Designing a nanobody against an MltR family transcriptional regulator

The target is an MltR family transcriptional regulator from Betaproteobacteria.

Target sequence: MALPENIDFRQINDLIGAFNKESDRGAAILAGSFLEHYLGVYLQSKTVDAKVAEKLFGAMGPLATFSQRVAVAYAFGFIDKELYRNIELIRKIRNYFAHHPFEGTFESDEVKGKVLSLSTYGGSPANYSAAHARQVYVFACGVICGHFWKRMHDSSEKNDEARAGGAQSM

Starting nanobody, numbered sequentially rather than by an antibody scheme: QVQLVESGGGLVQAEGSLRLSCLVSGDIGSLYLLGWYRQAPGKQREFVARIFYNDAAYYADSVRGRFTISKDNSKKTLYLQMGSLQPEDTAVYYCRLISYGDYWGQGTQVTVSS

A model of the two together, with the target as the first chain:
């Protein structure tokens, strides 16, 4: 699947719809990997030289992996603690499905605990279902990408980034 | 720019009915989650019901079968139809939107008297 670099938030809804047509494993890996990719796009938007920065995200670079991207995004304040917590849960769910190619399910205790902890879940453990959990997970991946898209393309977000840098007395 | 305004709260007798509305203004895009939460005095805010952009709806056990969440996209309005109301349903009810951001309304009071 080709992941567009300049995806418009309106196009994310179509991608989320396509992800939801996959198996549970397929949906989890595709949606999680889409978020991994788009986190990379977001981080690259924070760099001063895009050509030099490309080396950071390459296969051997210090920002090649999901784990590296999340850690740097939080460490430098590009995402807040709540967003960091949710992306880490998503990363771990994606990794669970990657390591369980035949038996992976949203009904497993490992996945259930993480979905219940997502801020988008908001329901009772007693009402947990695989279909609801999958929809929550895939939605969380999409809406986080939407947050990144809005921050990169919103004049208000650009002003906030400039103000944050300038307000630090540069 | 996104605003959520709840209405329709009030005083109602036990076993009565009430319909809450939440008017959504601003650009929320096509990928979103709308929901209702409530907070009784001295308690933590709790989930009541939610509806996804694709109309999938989910409910807390305490309200399943008594409450119905719905939306009208043309009116940009989220609804909560509440039936068989009991005194324990007394709370401030909040509309929530998750889209580009995470937004809350200011709440509407529902009081169920015995």
């Amino acid at each position: 699947m080709a992941l567009p670099e300049n995806i418009d938030f309106r196009q994310i809804n179509d991608l989320i719809g396509a992800f939801n047509k996959e198996s549970d494993r397929g949906a989890a890996i595709l949606a999680g990997s889409f978020l991994e990719h788009y986190l990379g796009v977001y981080l690259q938007s924070k760099t001063v030289d895009a050509k030099v920065a490309e080396k950071l995200f390459g296969a051997m670079g210090p920002l090649a992996t999901f784990s590296q991207r999340v850690a740097v995004a939080y460490a430098f304040g590009f995402i807040d603690k709540e967003l960091y917590r949710n992306i880490e849960l998503i990363r771990k769910i994606r990794n669970y499905f990657a390591h369980h190619p035949f038996e992976g399910t949203f009904e497993s205790d490992e996945v259930k605990g993480k979905v219940l902890s997502l801020s988008t879940y908001g329901g009772s453990p007693a009402n947990y279902s695989a279909a609801h959990a999958r929809q929550v997970y895939v939605f969380a991946c999409g809406v986080i990408c939407g947050h990144f898209w809005k921050r990169m393309h919103d004049s208000s977000e650009k002003n906030d980034e400039a103000r944050a840098g300038g307000a630090q007395s540069m | 720019q996104v605003q959520l305004v709840e209405s329709g709260g009030g005083l109602v007798q036990a076993e009565g009915s009430l319909r809450l509305s939440c008017l959504v203004s601003g650009d929320i895009g096509s990928l979103y989650l709308l929901g209702w939460y409530r907070q009784a005095p001295g308690k933590q805010r709790e989930f009541v019901a939610r509806i996804f952009y694709n109309d999938a709806a989910y409910y807390a056990d305490s309200v399943r079968g008594r409450f119905t969440i719905s939306k009208d996209n043309s009116k940009k309005t989220l609804y909560l139809q509440m039936g068989s109301l009991q005194p324990e349903d007394t709370a401030v009810y909040y509309c929530r939107l998750i889209s580009y951001g995470d937004y809350w309304g200011q709440g509407t009071q529902v009081t169920v008297s015995s």

All structures and outcomes here are computed rather than measured, and real binding may differ.

1. With Tyr58→Ile, predicted affinity falls sharply from that of the starting design, our first incumbent. Tyr58, in the binder's CDR2, rests against target His132, whereas the mutant cannot be placed reliably on the target. A short, branched side chain probably cannot replace the broad face of a ring.

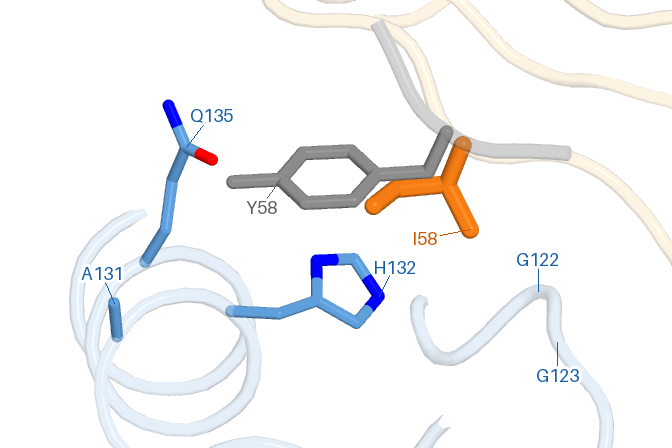
Tyr58→Ile, with the old side chain in gray, the new one in orange and target residues, including His132 and Gln135, in blue. Only one of the repeated predictions is pictured each time, with dashes for its possible hydrogen bonds; only those that persist from model to model count as bonds in the text.

2. Relative to the incumbent, Phe52→Leu is predicted to strongly disfavor complex formation. This CDR2 phenylalanine lies across Gln135, Val136 and Phe139 on a target helix, while leucine finds no lasting contact. Both are hydrophobic, so the ring's reach and flat shape appear to matter.

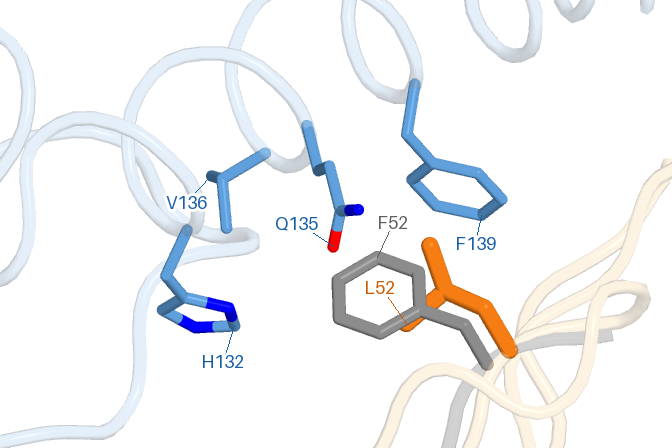
Phe52→Leu beside target Gln135, Val136 and Phe139.

3. The modelled interaction of the mutant carrying Gly29→Ser and Tyr32→Leu in CDR1 and Arg96→Lys in CDR3 loses much strength against the incumbent. The original residues only graze target Phe9, Phe139 and Ser119, respectively, yet the mutant has no dependable binding arrangement. Such light contacts do not explain the loss, and no single mutation can be blamed.

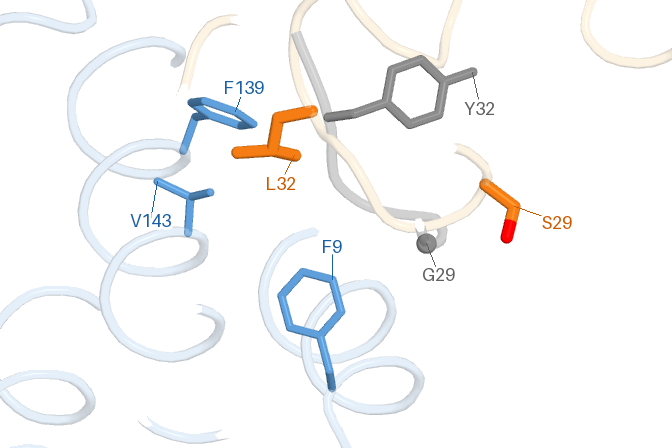
Tyr32→Leu and Gly29→Ser, overlaid on the incumbent's pose, near target Phe9, Phe139 and Val143.

4. Binding after Tyr100→Trp, in CDR3, is predicted to be better than the incumbent's. The tyrosine touches target Phe9 and Lys150, and its backbone hydrogen-bonds to target His147. Tryptophan gives up that bond but keeps the other contacts and adds target Gly146 and Trp149. Wider coverage of the helix plausibly outweighs the lost bond. This mutant becomes the incumbent.

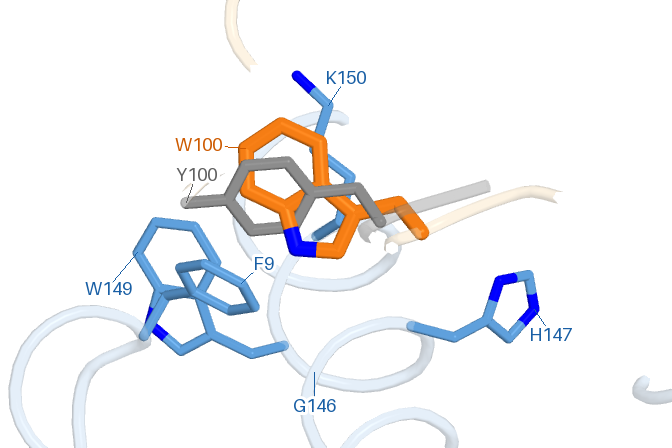
Tyr100→Trp among target Phe9, Gly146, His147, Trp149 and Lys150.

5. Following Phe52→Asn, Tyr59→Gln and Ile98→Trp, computed affinity drops far below the incumbent's. Beforehand, binder Phe52 covers target Gln135, Val136 and Phe139, CDR2 Tyr59 brushes target Asn127, and CDR3 Ile98 meets target Thr120 and Phe139. Afterward, no convincing complex emerges. Losing the ring at 52 could suffice, judging from mutant 2, but the effects are not separated.

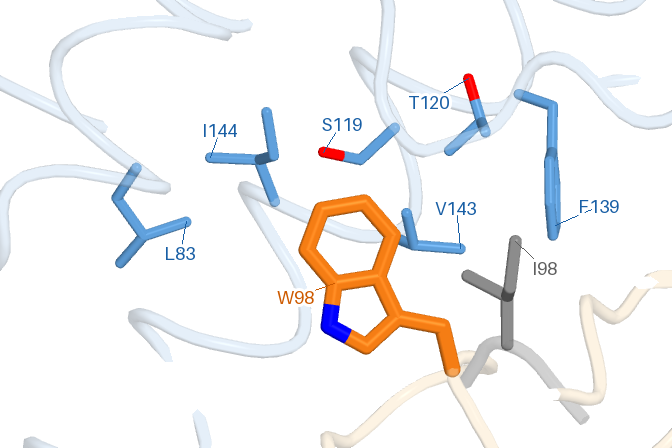
Ile98→Trp near target Ser119, Thr120, Phe139 and Val143.

6. Compared with the incumbent, Phe52→Val is expected to disfavor complex formation heavily. The ring that spans target Gln135, Val136 and Phe139 is gone, and the binder's placement becomes uncertain. Valine is even shorter than leucine, which supports the inference that a small aliphatic group cannot fill this site.

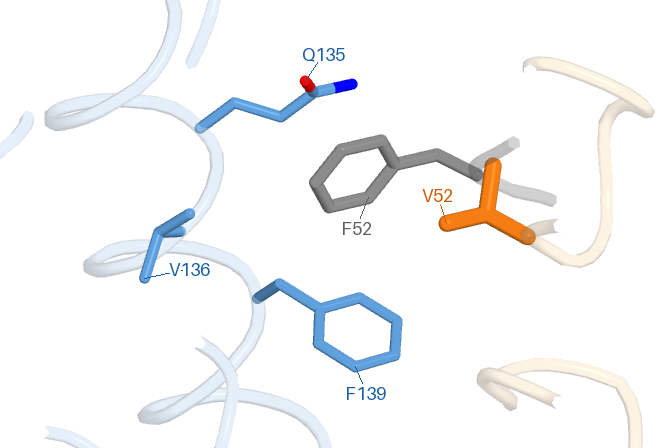
Phe52→Val facing target Gln135, Val136 and Phe139.

7. The predicted interaction of the Arg50→Trp mutant is much weaker than the incumbent's. Arg50, in CDR2, hydrogen-bonds to the backbone of target Thr120 and Tyr121 and leans on target Tyr121 and His132. With tryptophan, no reliable fit is found. Its rigid ring probably cannot mimic the way a flexible arginine presents donors to backbone carbonyls.

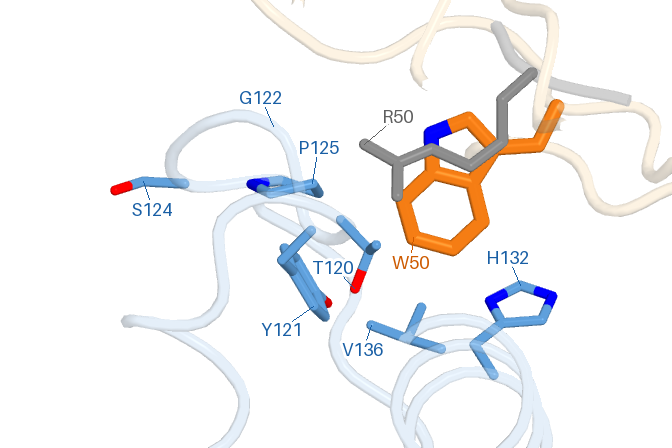
Arg50→Trp beside target Thr120, Tyr121 and His132.

8. After Ile98→Glu, modelled binding is far worse than that of the incumbent. Isoleucine nestles against target Thr120 and Phe139, but glutamate hardly reaches Phe139. Elsewhere, binder Leu31 picks up target Asn13, and framework Phe47 leaves target Asn127. The likely cost is trading nonpolar packing for a charge that prefers water.

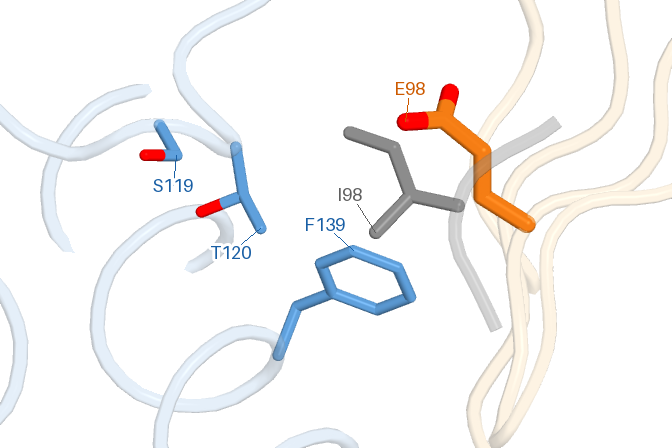
Ile98→Glu with target Ser119, Thr120 and Phe139.

9. With Leu31→Ile, in CDR1, expected affinity decreases steeply from the incumbent's. Leucine occupies a hydrophobic patch formed by target Ile12, Ile16, Phe139, Gly142 and Val143. Isoleucine retains only Ile16 and Phe139 of these and adds target Asn13. Binder Ile98 shifts from target Thr120 to Val143, while binder Phe47 and Tyr53 lose target Asn127 and Asn13, respectively. Branching closer to the backbone may stop the side chain from settling into the patch.

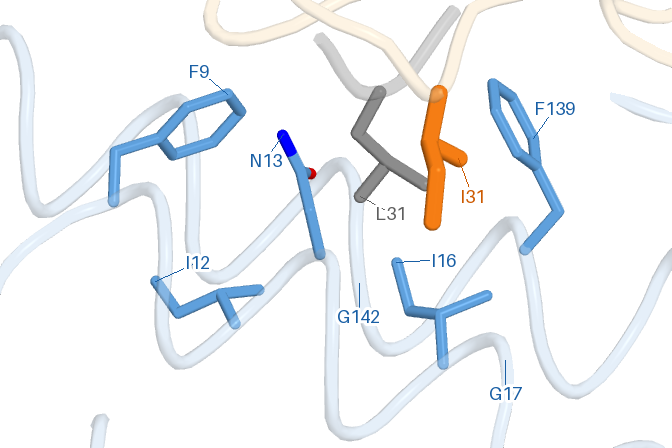
Leu31→Ile among target Ile12, Asn13, Ile16, Phe139 and Gly142.

10. Relative to the incumbent, Tyr58→Thr, Tyr59→Leu and Trp100→Gln together are predicted to greatly disfavor complex formation. In the incumbent, Tyr58 meets target His132 and Gln135, Tyr59 skims target Asn127, and Trp100 covers target Phe9, Gly146, Trp149 and Lys150. The mutant has no trustworthy placement. Removing the ring at 58 is a plausible cause, given mutant 1, so this says little about glutamine at 100.

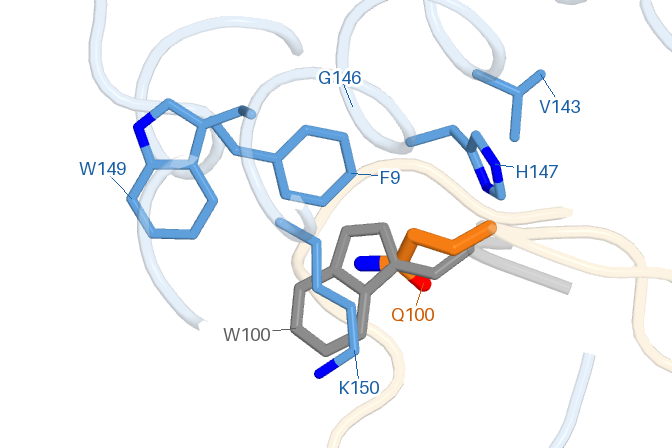
Trp100→Gln near target Phe9, Gly146, His147, Trp149 and Lys150.

11. The computed interaction of the Tyr58→Leu mutant loses a great deal of strength against the incumbent. Leucine abandons target His132 and Gln135 for target loop residues Gly123 and Asn127. Binder Phe47, Arg50 and Tyr53 also lose packing. New contacts, including a salt bridge from binder Asp27 to target Arg10 and a hydrogen bond from binder Asp61 to target Ser124, do not compensate. A ring against the helix seems to help seat the wider interface.

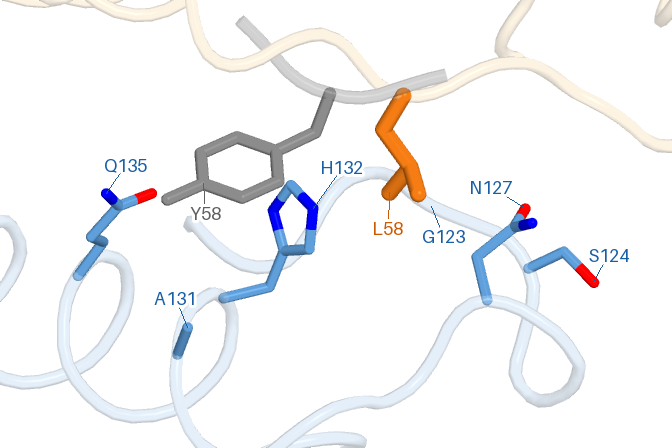
Tyr58→Leu with target Gly123, Asn127, His132 and Gln135.

12. Binding after Gly29→Tyr, Tyr58→Ala and Ile98→Tyr is expected to be much worse than the incumbent's. Binder Gly29 has no regular partner, but Tyr58 normally engages target His132 and Gln135, and Ile98 engages target Thr120 and Phe139. No well-defined complex remains. The missing ring at 58 is again a suspect, leaving the effects of the new tyrosines unresolved.

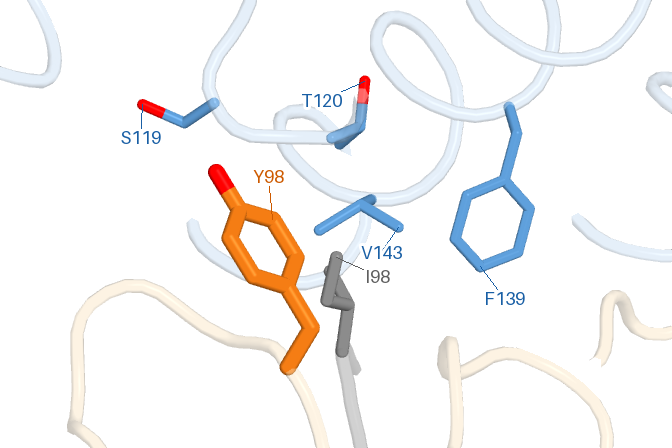
Ile98→Tyr beside target Ser119, Thr120, Phe139 and Val143.

13. Following Ser30→Phe, Leu31→Phe and Tyr58→Phe, predicted affinity rises above the incumbent's. In CDR1, Ser30 only grazes the target, whereas Phe30 lies against target Phe9 and Arg10. Binder Phe31 holds the hydrophobic patch, exchanging target Ile16 for Phe9. Binder Phe58 keeps target His132 and Gln135 and adds Ala131, so the hydroxyl seems dispensable. Binder Arg50 and Asn54 gain hydrogen bonds to target His132 and Gln135, respectively, and binder Ala56 also meets Gln135. Burying more nonpolar surface may explain the gain, though no mutation can take sole credit. All three pass into the new incumbent.

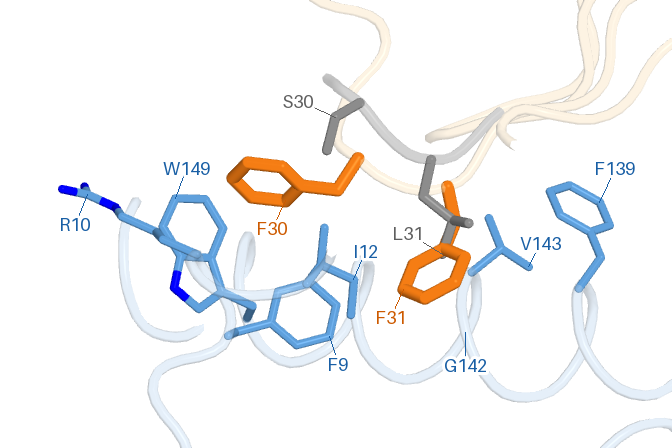
Leu31→Phe and Ser30→Phe among target Phe9, Arg10, Ile12, Phe139 and Val143.

14. Against this incumbent, Phe58→Ala is computed to strongly disfavor complex formation. Phenylalanine covers target Ala131, His132 and Gln135, and with only a methyl group left, the binder has no clear position. Together with isoleucine and leucine, alanine points to a need for an aromatic ring here.

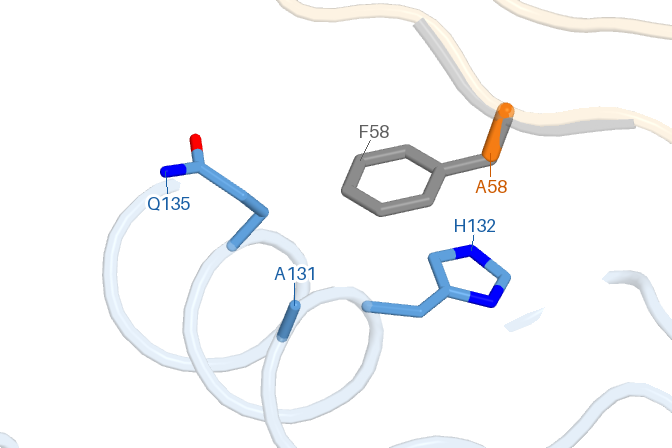
Phe58→Ala, overlaid on the incumbent's pose, beside target Ala131, His132 and Gln135.

15. The modelled interaction of the Asn54→Gly mutant loses strength against the incumbent. This CDR2 asparagine hydrogen-bonds to target Gln135, while glycine makes no persistent contact. The missing bond is the simplest explanation, although glycine may also loosen the loop.

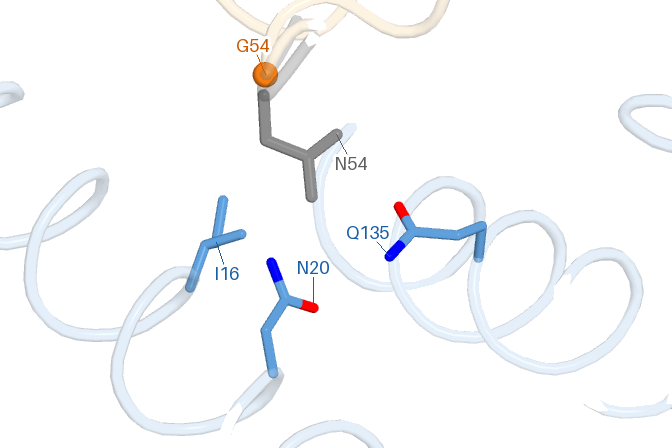
Asn54→Gly near target Ile16, Asn20 and Gln135.

16. After Arg50→Gln, predicted binding is worse than that of the incumbent. Glutamine preserves the hydrogen bond to target His132 but loses the packing against it and the bonds to the backbone of target Thr120 and Tyr121. Binder Phe47 gains target Gly122, while binder Phe31 loses target Phe139. Glutamine appears to supply part of arginine's polar role but to lack its reach.

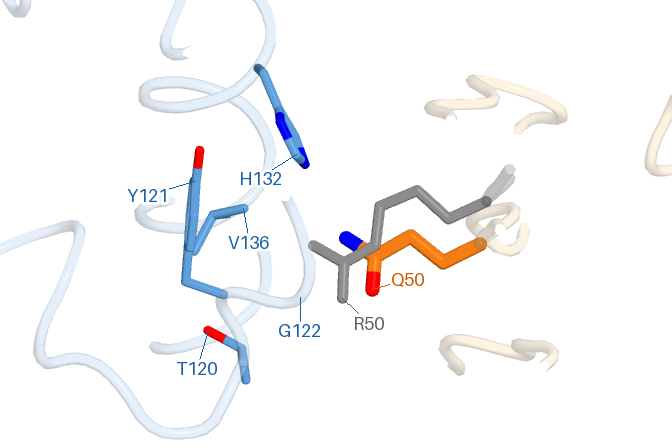
Arg50→Gln with target Thr120, Tyr121, Gly122 and His132.

17. With Trp100→Glu, computed affinity increases over the incumbent's. Tryptophan at this stage rests on target Gly146, His147 and Lys150. Glutamate stays against His147, hydrogen-bonds to it and forms a salt bridge with Lys150. Binder Arg96 now touches target Gly122 and replaces binder Tyr37 in bonding to its backbone, while binder Arg50 loses its bond to target Thr120. Complementing the polar side chains here apparently does more than covering them with a ring. Glu100 is carried forward.

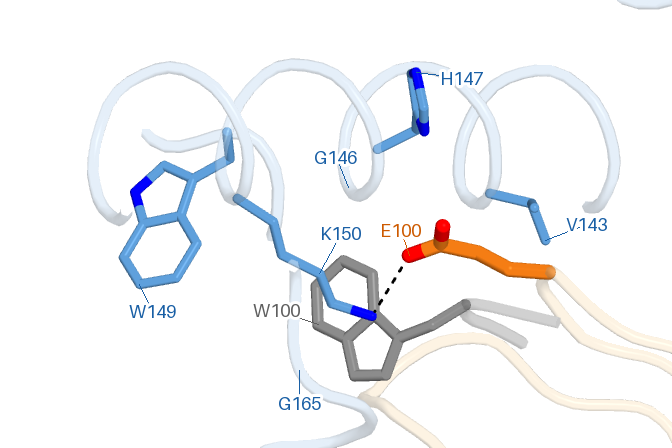
Trp100→Glu beside target Gly146, His147 and Lys150.

18. Relative to the incumbent, Ile98→Asp is predicted to disfavor complex formation. Isoleucine presses on target Phe139, whereas aspartate only brushes it and target Thr120. Binder Phe30, Phe31 and Tyr37 gain contacts, but binder Arg50 and Glu100 lose hydrogen bonds to target Tyr121 and His147, respectively, and binder Arg96 loses its packing against target Gly122. As with glutamate at 98, an acid seems poorly suited to this nonpolar surface.

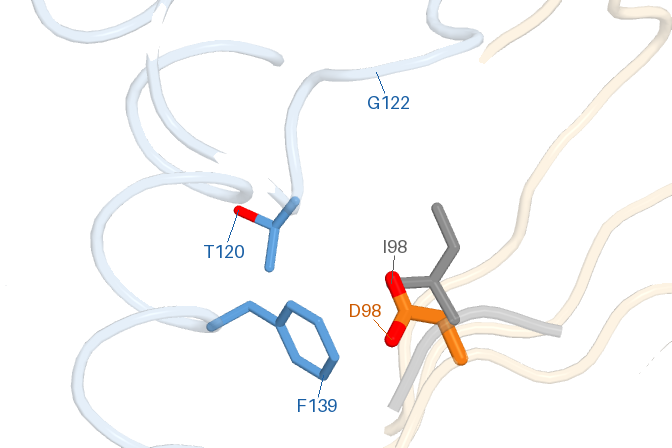
Ile98→Asp near target Thr120, Gly122 and Phe139.

The best design overall is mutant 17, which differs from the start by Ser30→Phe, Leu31→Phe, Tyr58→Phe and Tyr100→Glu. It is predicted to bind far better than the starting nanobody, and its interface is modelled with confidence.

Final sequence: QVQLVESGGGLVQAEGSLRLSCLVSGDIGFFYLLGWYRQAPGKQREFVARIFYNDAAFYADSVRGRFTISKDNSKKTLYLQMGSLQPEDTAVYYCRLISEGDYWGQGTQVTVSS

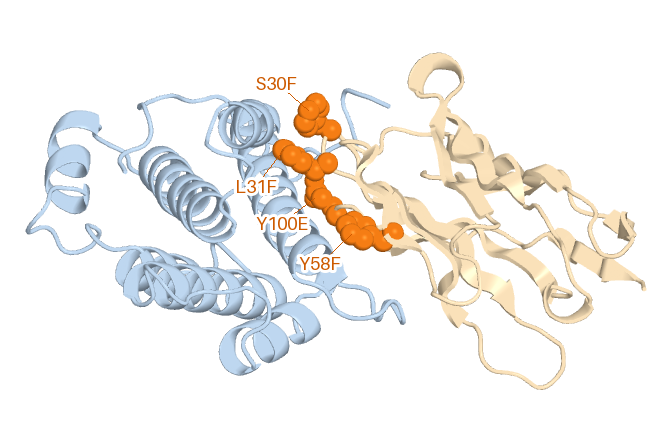
The final complex, with the target in pale blue, the binder in pale orange and side chains that differ from the start as orange spheres.

The predictions favor a binder that lays aromatic rings along the target helix bearing His132, Gln135 and Phe139: phenylalanine at binder position 52, and phenylalanine or tyrosine at 58. In CDR1, they favor leucine or phenylalanine at 31 for the patch around target Ile12, Phe139 and Val143, and phenylalanine at 30 beside target Arg10, although the phenylalanines at 30, 31 and 58 show their benefit only as a group. Binder position 98 does best as isoleucine against target Phe139.

Around this core, the predictions favor matched polar groups on the binder: arginine at 50 for the target's Tyr121 backbone and His132, asparagine at 54 for target Gln135, and glutamate at 100 for target His147 and Lys150. They argue against aliphatic replacements for the rings at 52 and 58, isoleucine at 31, glutamine or tryptophan at 50, and glycine at 54. An acid is favored at 100, where it has a charged partner, and is best avoided at 98, where it faces a nonpolar ring.